Side-chain replacements in a nanobody against an XRE family transcriptional regulator

The target is an XRE family transcriptional regulator: MPYSQDIIDKIGETPKSLGNQLGRWAIYHDFSVVRIAKALGVTRQTVYNWFLGKDIFPAYRDRAEWMLKILQSSHNAEDAWRKVCKDLNLEP

The binder starts as this nanobody, numbered sequentially along its chain: DVQLQASGGGSVQAGGSLRLSCVASQNISGFVTVGWYRQVPGSQRERVALILRGRITYAGSVEGRFTISRDNAKNSIYLQMNNLKPEDSAVYYCRAFSLDAYWGQGTQVTVSS

The predicted pose of the binder on its target:
Amino acid sequence: MPYSQDIIDKIGETPKSLGNQLGRWAIYHDFSVVRIAKALGVTRQTVYNWFLGKDIFPAYRDRAEWMLKILQSSHNAEDAWRKVCKDLNLEP
Amino acid sequence: DVQLQASGGGSVQAGGSLRLSCVASQNISGFVTVGWYRQVPGSQRERVALILRGRITYAGSVEGRFTISRDNAKNSIYLQMNNLKPEDSAVYYCRAFSLDAYWGQGTQVTVSS
């Protein structure tokens, strides 16, 4: 599901944090919240809350950093997803 | 860093037309969104027209009267404003967003009845 302009505006207005940076890079690649939630084992609402600046619970911080690094090093959404699936031993 | 220069504002009578231009200092063809916002003194800035990855949306108050377009070869974004009304009077700002937002300095549009 593509990001709405309302959420894009809110993310762009939020101070940069790990979760917010994750959201900015997700928007940049049009990388879905559904894929992030699946990869990290959290709900879509949890991911949106992180994008908007809610602190990431310590147990998820390394996973969020891992995801951010993948998004930052990828050419597009499908390239990023391929890397996620490889790291997690999932079928693309 | 991206610099945006907005131009084309001015004074017109109600029913008139203006065409706003916004020139970027570098290629913005791959940006997530480009668009136009406006602000009346004392009010919040409102979204007028937007291109989000090829999808165009308008504020309801301008739909059918305004047309957003872009010329990627010129790094430019345009707003054609037809059938202008006094309530369209505002400072118009162009915006481009990718990982960060970049704003133009604004151009004044004044519509007299």

All structures and outcomes here are computed predictions, untested by experiment.

The first variant makes three replacements in the binder: Leu50 to Lys in CDR2, and Leu99 to Tyr and Asp100 to Leu in CDR3. Leu50 rests against target Gln5. Leu99 lies against target Arg24, Trp25 and Tyr28, with a backbone hydrogen bond to Arg24, while Asp100 forms salt bridges with target Lys16 and Arg24. Against the target, this variant shows a large predicted loss in affinity. It cannot be placed on the target with confidence, and no single replacement can be blamed. The starting design remains the parent, the best design so far, from which the next variant is made.

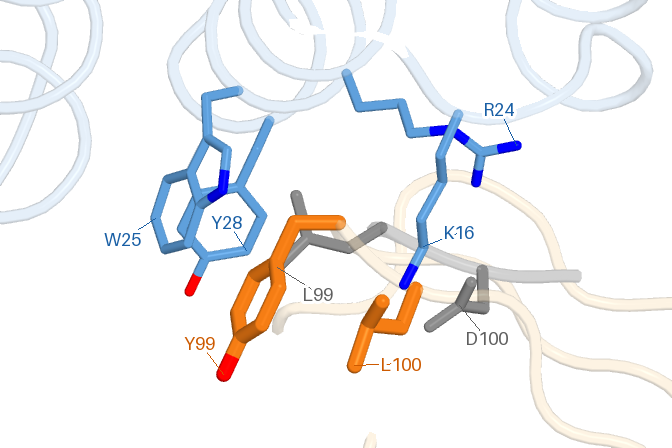
Binder Leu99 to Tyr and Asp100 to Leu beside target Lys16, Arg24, Trp25 and Tyr28, with old side chains gray, new ones orange and target residues blue. Throughout, dashed lines are the polar contacts of just the one model drawn; the text follows the consensus of the predictions, so the two can differ.

The next replacement is Phe97 to Ile in CDR3, where the aromatic ring lies against Ile8 and Gly12 on a target helix. Here, predicted binding gets better. Ile97 keeps only the Ile8 contact. Elsewhere, binder Thr33 now touches and hydrogen bonds to target Gln5, and binder Tyr37 meets target Asp9, although binder Arg47 loses its salt bridge to that aspartate. The smaller hydrophobic side chain may let its neighbors settle against the helix. This variant becomes the parent.

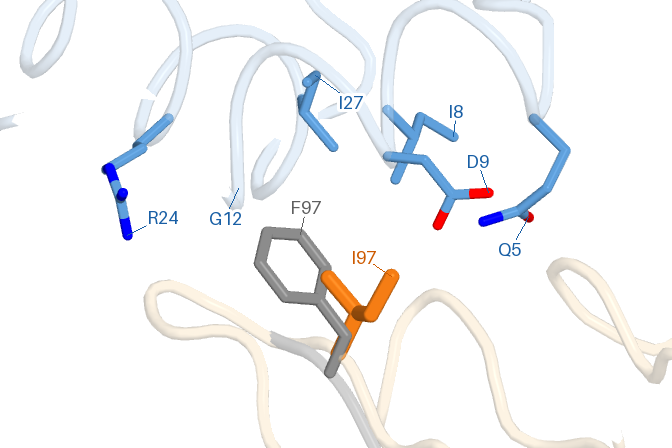
Binder Phe97 to Ile, with target Gln5, Ile8, Asp9 and Gly12.

Leu99 to Phe alters the binder residue that, in this parent, sits against target Trp25 and Tyr28 and makes a backbone hydrogen bond to Arg24. The interface is predicted to become much weaker. Phe99 retains all these contacts, so they do not explain the loss; perhaps a rigid ring fits the site less comfortably than leucine does.

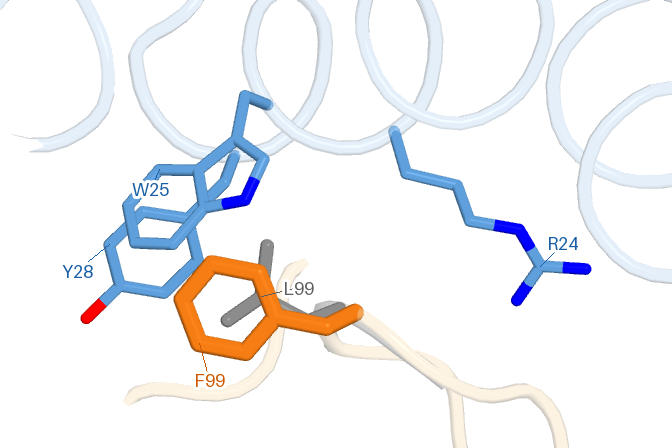
Binder Leu99 to Phe, with target Arg24, Trp25 and Tyr28.

In CDR2, Leu52 to Arg replaces a side chain that only grazes target Tyr3, Gln5 and Ile8. The computed result is a large loss in affinity. Arg52 contacts target Ile8, hydrogen bonds to the backbone of Ile27 and forms a salt bridge with Asp30. However, binder Thr33 lets go of target Gln5, and binder Val32 trades target Ile27 for Tyr28. The new interactions may come at the expense of how CDR1 is seated.

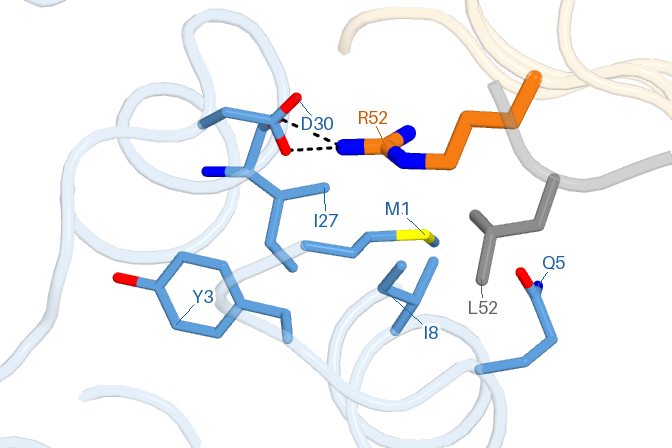
Binder Leu52 to Arg, with target Tyr3, Gln5, Ile8, Ile27 and Asp30.

Leu52 to His puts a polar ring at the same lightly engaged position. Modelled binding gets much worse. His52 leans on target Ile8 and Ile27, and binder Arg47 and Arg55 gain salt bridges to target Asp9 and Asp30, respectively. Yet binder Thr33 and Val32 lose the same partners as before, which supports the idea that their placement matters more than added charge pairs.

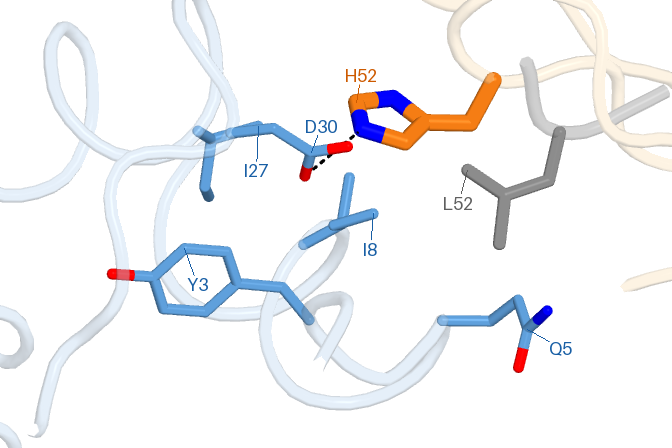
Binder Leu52 to His, with target Tyr3, Gln5, Ile8, Ile27 and Asp30.

Leu50 to Lys now appears alone, changing the binder residue beside target Gln5. Under this replacement, the interface is expected to become much weaker. Lys50 still touches Gln5, and at target Asp9 binder Arg47 regains its salt bridge while binder Tyr37 loses contact. These shifts offer no clear explanation, though partly burying a charge where leucine sat could be costly.

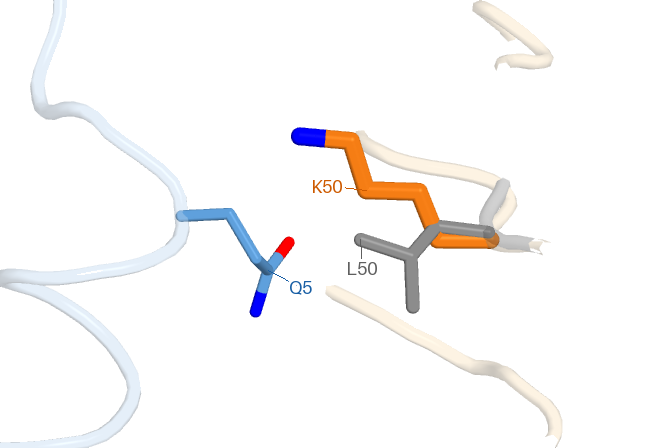
Binder Leu50 to Lys, with target Gln5.

Another variant combines Arg95 to His, Leu99 to Tyr and Ala101 to Trp, all in CDR3. In the parent, Arg95 pairs with target Asp9 and Glu13, Leu99 occupies its site by target Trp25 and Tyr28, and Ala101 touches target Gly12. The prediction is a large loss in affinity. Trp101 spreads across target Ile8, Gly12, Arg24 and Ile27, but His95 has no lasting partner and Tyr99 lacks the backbone hydrogen bond to target Arg24. The lost polar interactions may outweigh the added surface, although the three effects cannot be separated.

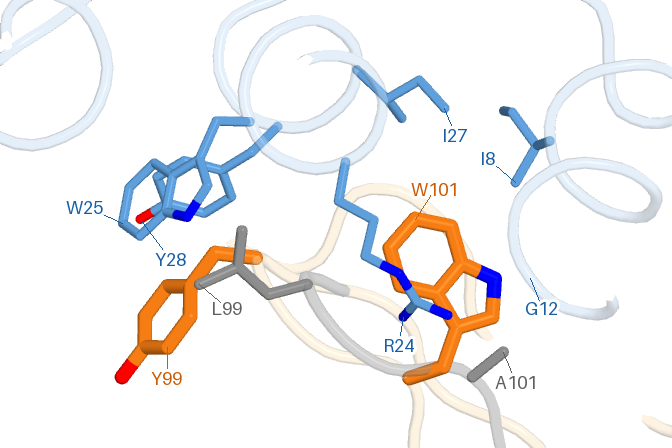
Binder Ala101 to Trp and Leu99 to Tyr, with target Ile8, Gly12, Arg24, Trp25, Ile27 and Tyr28.

The same parent next receives Leu52 to Lys, Arg95 to Lys and Ala101 to Thr. These affect, in turn, the loose contact near target Tyr3, the salt bridges to target Asp9 and Glu13, and the contact with target Gly12. With this combination, predicted binding improves. Lys52 hydrogen bonds to the backbone of Tyr3, Lys95 pairs with Asp9 alone, and Thr101 only brushes Gly12. Binder Arg47 also recovers its salt bridge to Asp9. Lys52 may help by holding the target's N-terminal loop without disturbing CDR1, but this variant alone cannot assign credit. All three replacements pass into the new parent.

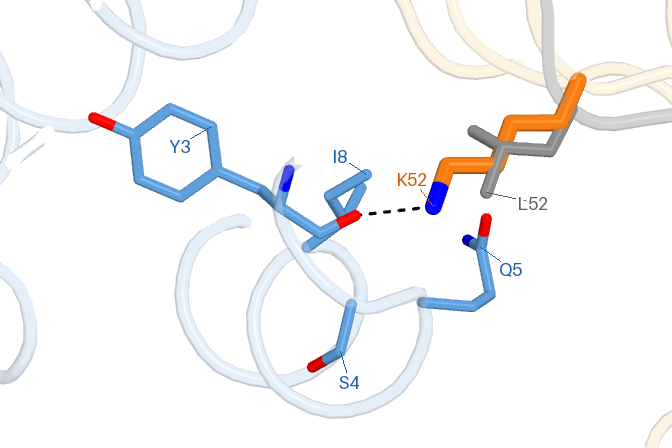
Binder Leu52 to Lys, with target Tyr3, Ser4, Gln5 and Ile8.

Lys95 to Arg reverses one of those replacements, at the residue paired with target Asp9. The modelled interface becomes weaker. Arg95 reaches both Asp9 and Glu13 of the target, so the salt bridges do not account for the result. The comparison does isolate a preference for lysine in this parent, possibly because its smaller charged group is easier to accommodate.

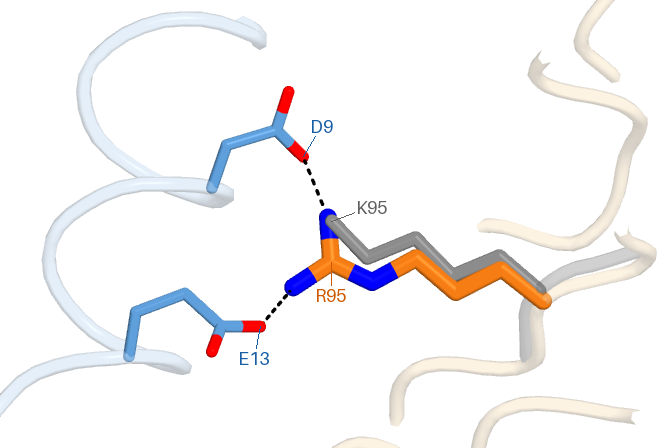
Binder Lys95 to Arg, with target Asp9 and Glu13.

Asp100 to Phe exchanges the CDR3 carboxylate that bridges target Lys16 and Arg24 for an aromatic ring. This variant shows a loss in computed affinity. Phe100 makes only glancing contact with Arg24, and the salt bridges are gone. This basic patch of the target appears better served by a negative charge than by hydrophobic bulk.

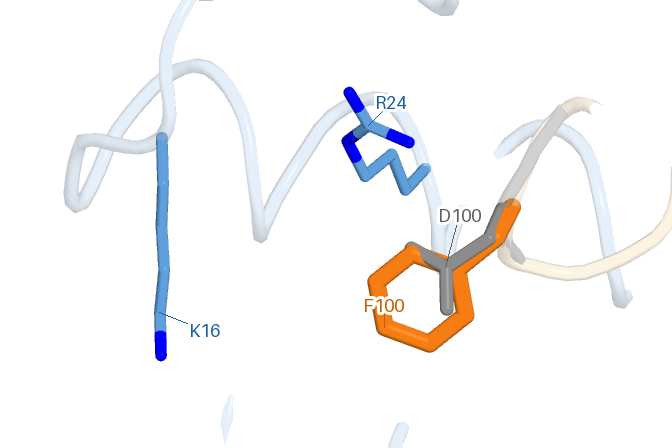
Binder Asp100 to Phe, with target Lys16 and Arg24.

Lys52 to Phe, Arg53 to Glu and Leu99 to Tyr are then made together. In the parent, Lys52 bonds to the backbone of target Tyr3, and Arg53 bonds to the backbone of target Ile27 and Tyr28 while lying against Asp30. Leu99 nestles among target Arg24, Trp25 and Tyr28. Binding is predicted to get much worse. No reliable arrangement of the complex emerges, so new contacts cannot be read. A glutamate side chain cannot donate arginine's hydrogen bonds and might be repelled by Asp30, but any of the replacements could contribute.

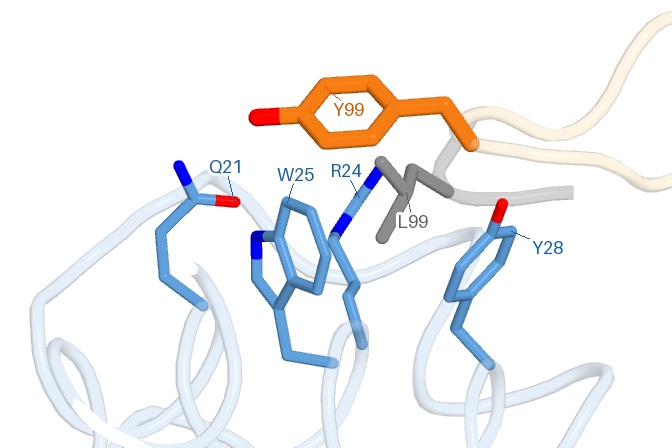
Binder Leu99 to Tyr, with the variant laid onto the parent's pose beside target Gln21, Arg24, Trp25 and Tyr28.

Leu99 to Phe returns on its own in the current parent, where the leucine contacts target Arg24, Trp25 and Tyr28. The predicted interface becomes much weaker. This time Phe99 touches only Trp25, and the backbone hydrogen bond to Arg24 disappears. The same outcome in two parents suggests that this site selects for the shape of leucine, and that hydrophobicity alone is not enough.

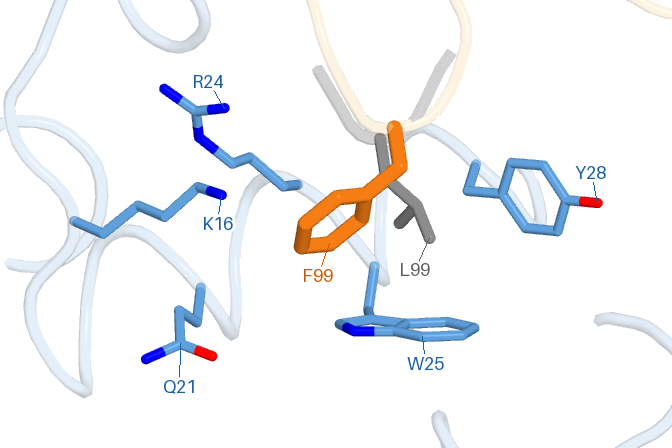
Binder Leu99 to Phe, with target Lys16, Gln21, Arg24, Trp25 and Tyr28.

The next variant carries Thr33 to Ser, Lys52 to Gln and Lys95 to Arg. Thr33, in CDR1, both touches and hydrogen bonds to target Gln5, while the lysines engage target Tyr3 and Asp9, respectively. The result is a large predicted loss in affinity. Each new residue preserves its predecessor's polar interaction, and Gln52 adds contact with target Ile8, but Ser33, lacking a methyl group, no longer fits closely against Gln5. That may add to the cost already seen for Arg95, though the share of each replacement is unknown.

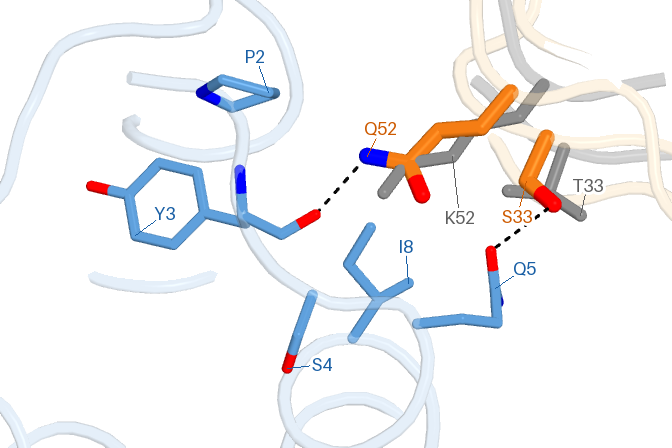
Binder Lys52 to Gln and Thr33 to Ser, with target Tyr3, Ser4, Gln5 and Ile8.

Lys52 to Asp shortens the side chain that bonds to the backbone of target Tyr3 and reverses its charge. In this case, computed binding gets much worse. Asp52 merely skims target Tyr3, Gln5 and Ile8. Binder Thr33 loses target Gln5, and binder Val32 moves from target Ile27 to Tyr28, as with the single arginine and histidine replacements. Position 52 thus seems to influence the seating of CDR1 as well as making its own contact.

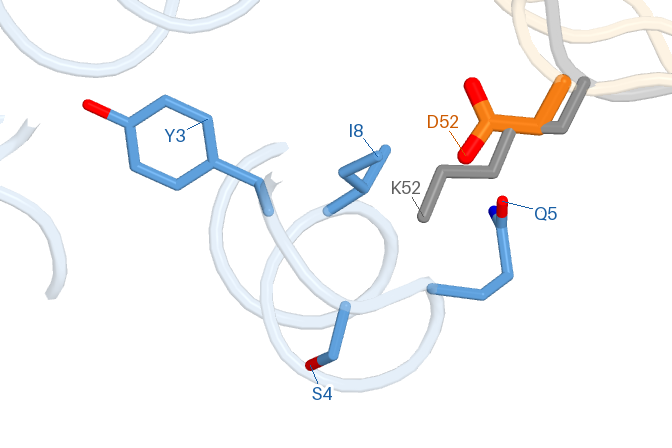
Binder Lys52 to Asp, with target Tyr3, Ser4, Gln5 and Ile8.

A further variant joins Lys52 to Arg and Arg53 to Gly with Ser98 to Ala in CDR3. Lys52 and Arg53 hold the target backbone at Tyr3 and at Ile27 and Tyr28, whereas Ser98 scarcely reaches target Tyr28. The interface is expected to become much weaker. Arg52 keeps the Tyr3 bond and touches target Ile8, and Ala98 stays marginal, but Gly53 makes no persistent contact. The binder shifts on the target, and its Thr33 loosens against target Gln5. Removal of the Arg53 anchor is a plausible cause, though it is not tested alone.

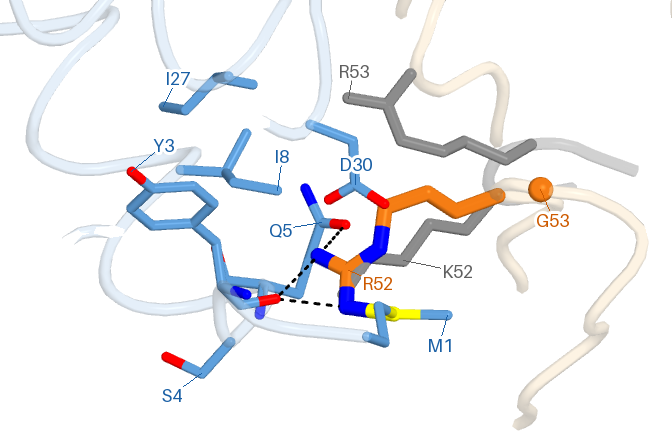
Binder Lys52 to Arg and Arg53 to Gly, with target Tyr3, Gln5, Ile8, Ile27 and Asp30.

Leu50 to Pro places a cyclic residue at the CDR2 position resting against target Gln5. Against the target, this variant shows a predicted gain in affinity. Pro50 keeps that contact, binder Tyr37 gains a hydrogen bond to Gln5, and binder Val32 now reaches target Ile8. Compact and, unlike lysine, uncharged, proline may allow the surrounding residues to close around the helix. The replacement is kept.

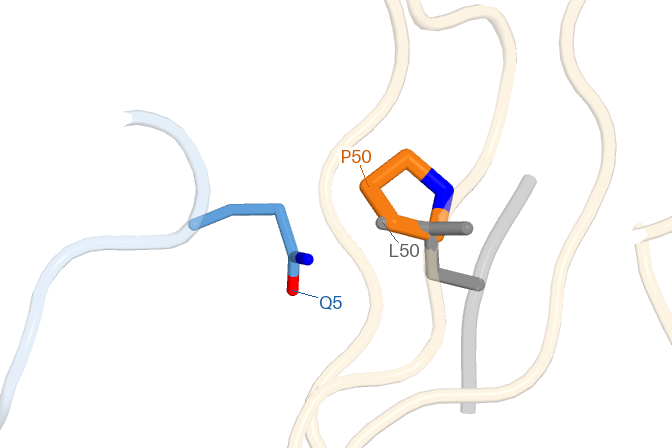
Binder Leu50 to Pro, with target Gln5.

The best design overall carries Leu50 to Pro, Leu52 to Lys, Arg95 to Lys, Phe97 to Ile and Ala101 to Thr. Its interface is modelled with confidence, and it is predicted to bind far better than the starting nanobody. Its sequence is: DVQLQASGGGSVQAGGSLRLSCVASQNISGFVTVGWYRQVPGSQRERVAPIKRGRITYAGSVEGRFTISRDNAKNSIYLQMNNLKPEDSAVYYCKAISLDTYWGQGTQVTVSS

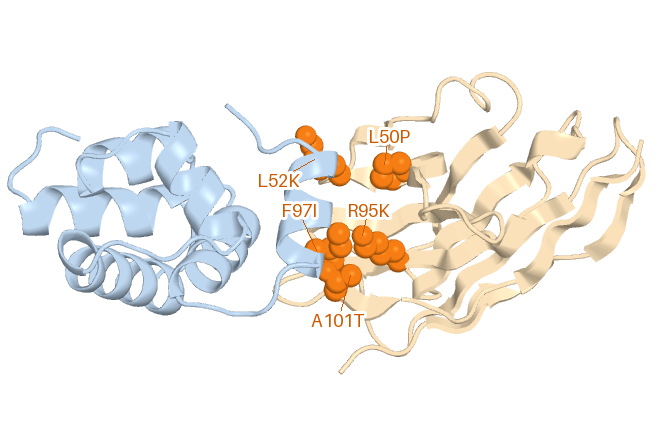
The whole final complex, with the target pale blue, the binder pale orange and the side chains that differ from the start as orange spheres.

The predictions favor a binder that meets the target helix bearing Gln5 and Ile8 with compact nonpolar residues, Pro50 and Ile97, supported by binder Val32, Thr33 and Tyr37. They also favor complementary charges: binder Arg47 against target Asp6 and Asp9, binder Lys95 against target Asp9, and binder Asp100 against target Lys16 and Arg24. In CDR2, the long hydrogen bond donors Lys52 and Arg53 reach the target backbone, and in CDR3, Leu99 suits the site formed by target Arg24, Trp25 and Tyr28.

The binder choices they disfavor are an aromatic ring at 99, a hydrophobic residue in place of Asp100, lysine at 50, arginine in place of Lys95, and replacements at 52 that come with a loss of the CDR1 contact to target Gln5. Variants lacking Arg53 also fare poorly, although always alongside other changes. Extra salt bridges or added bulk do not by themselves improve predicted binding to this target.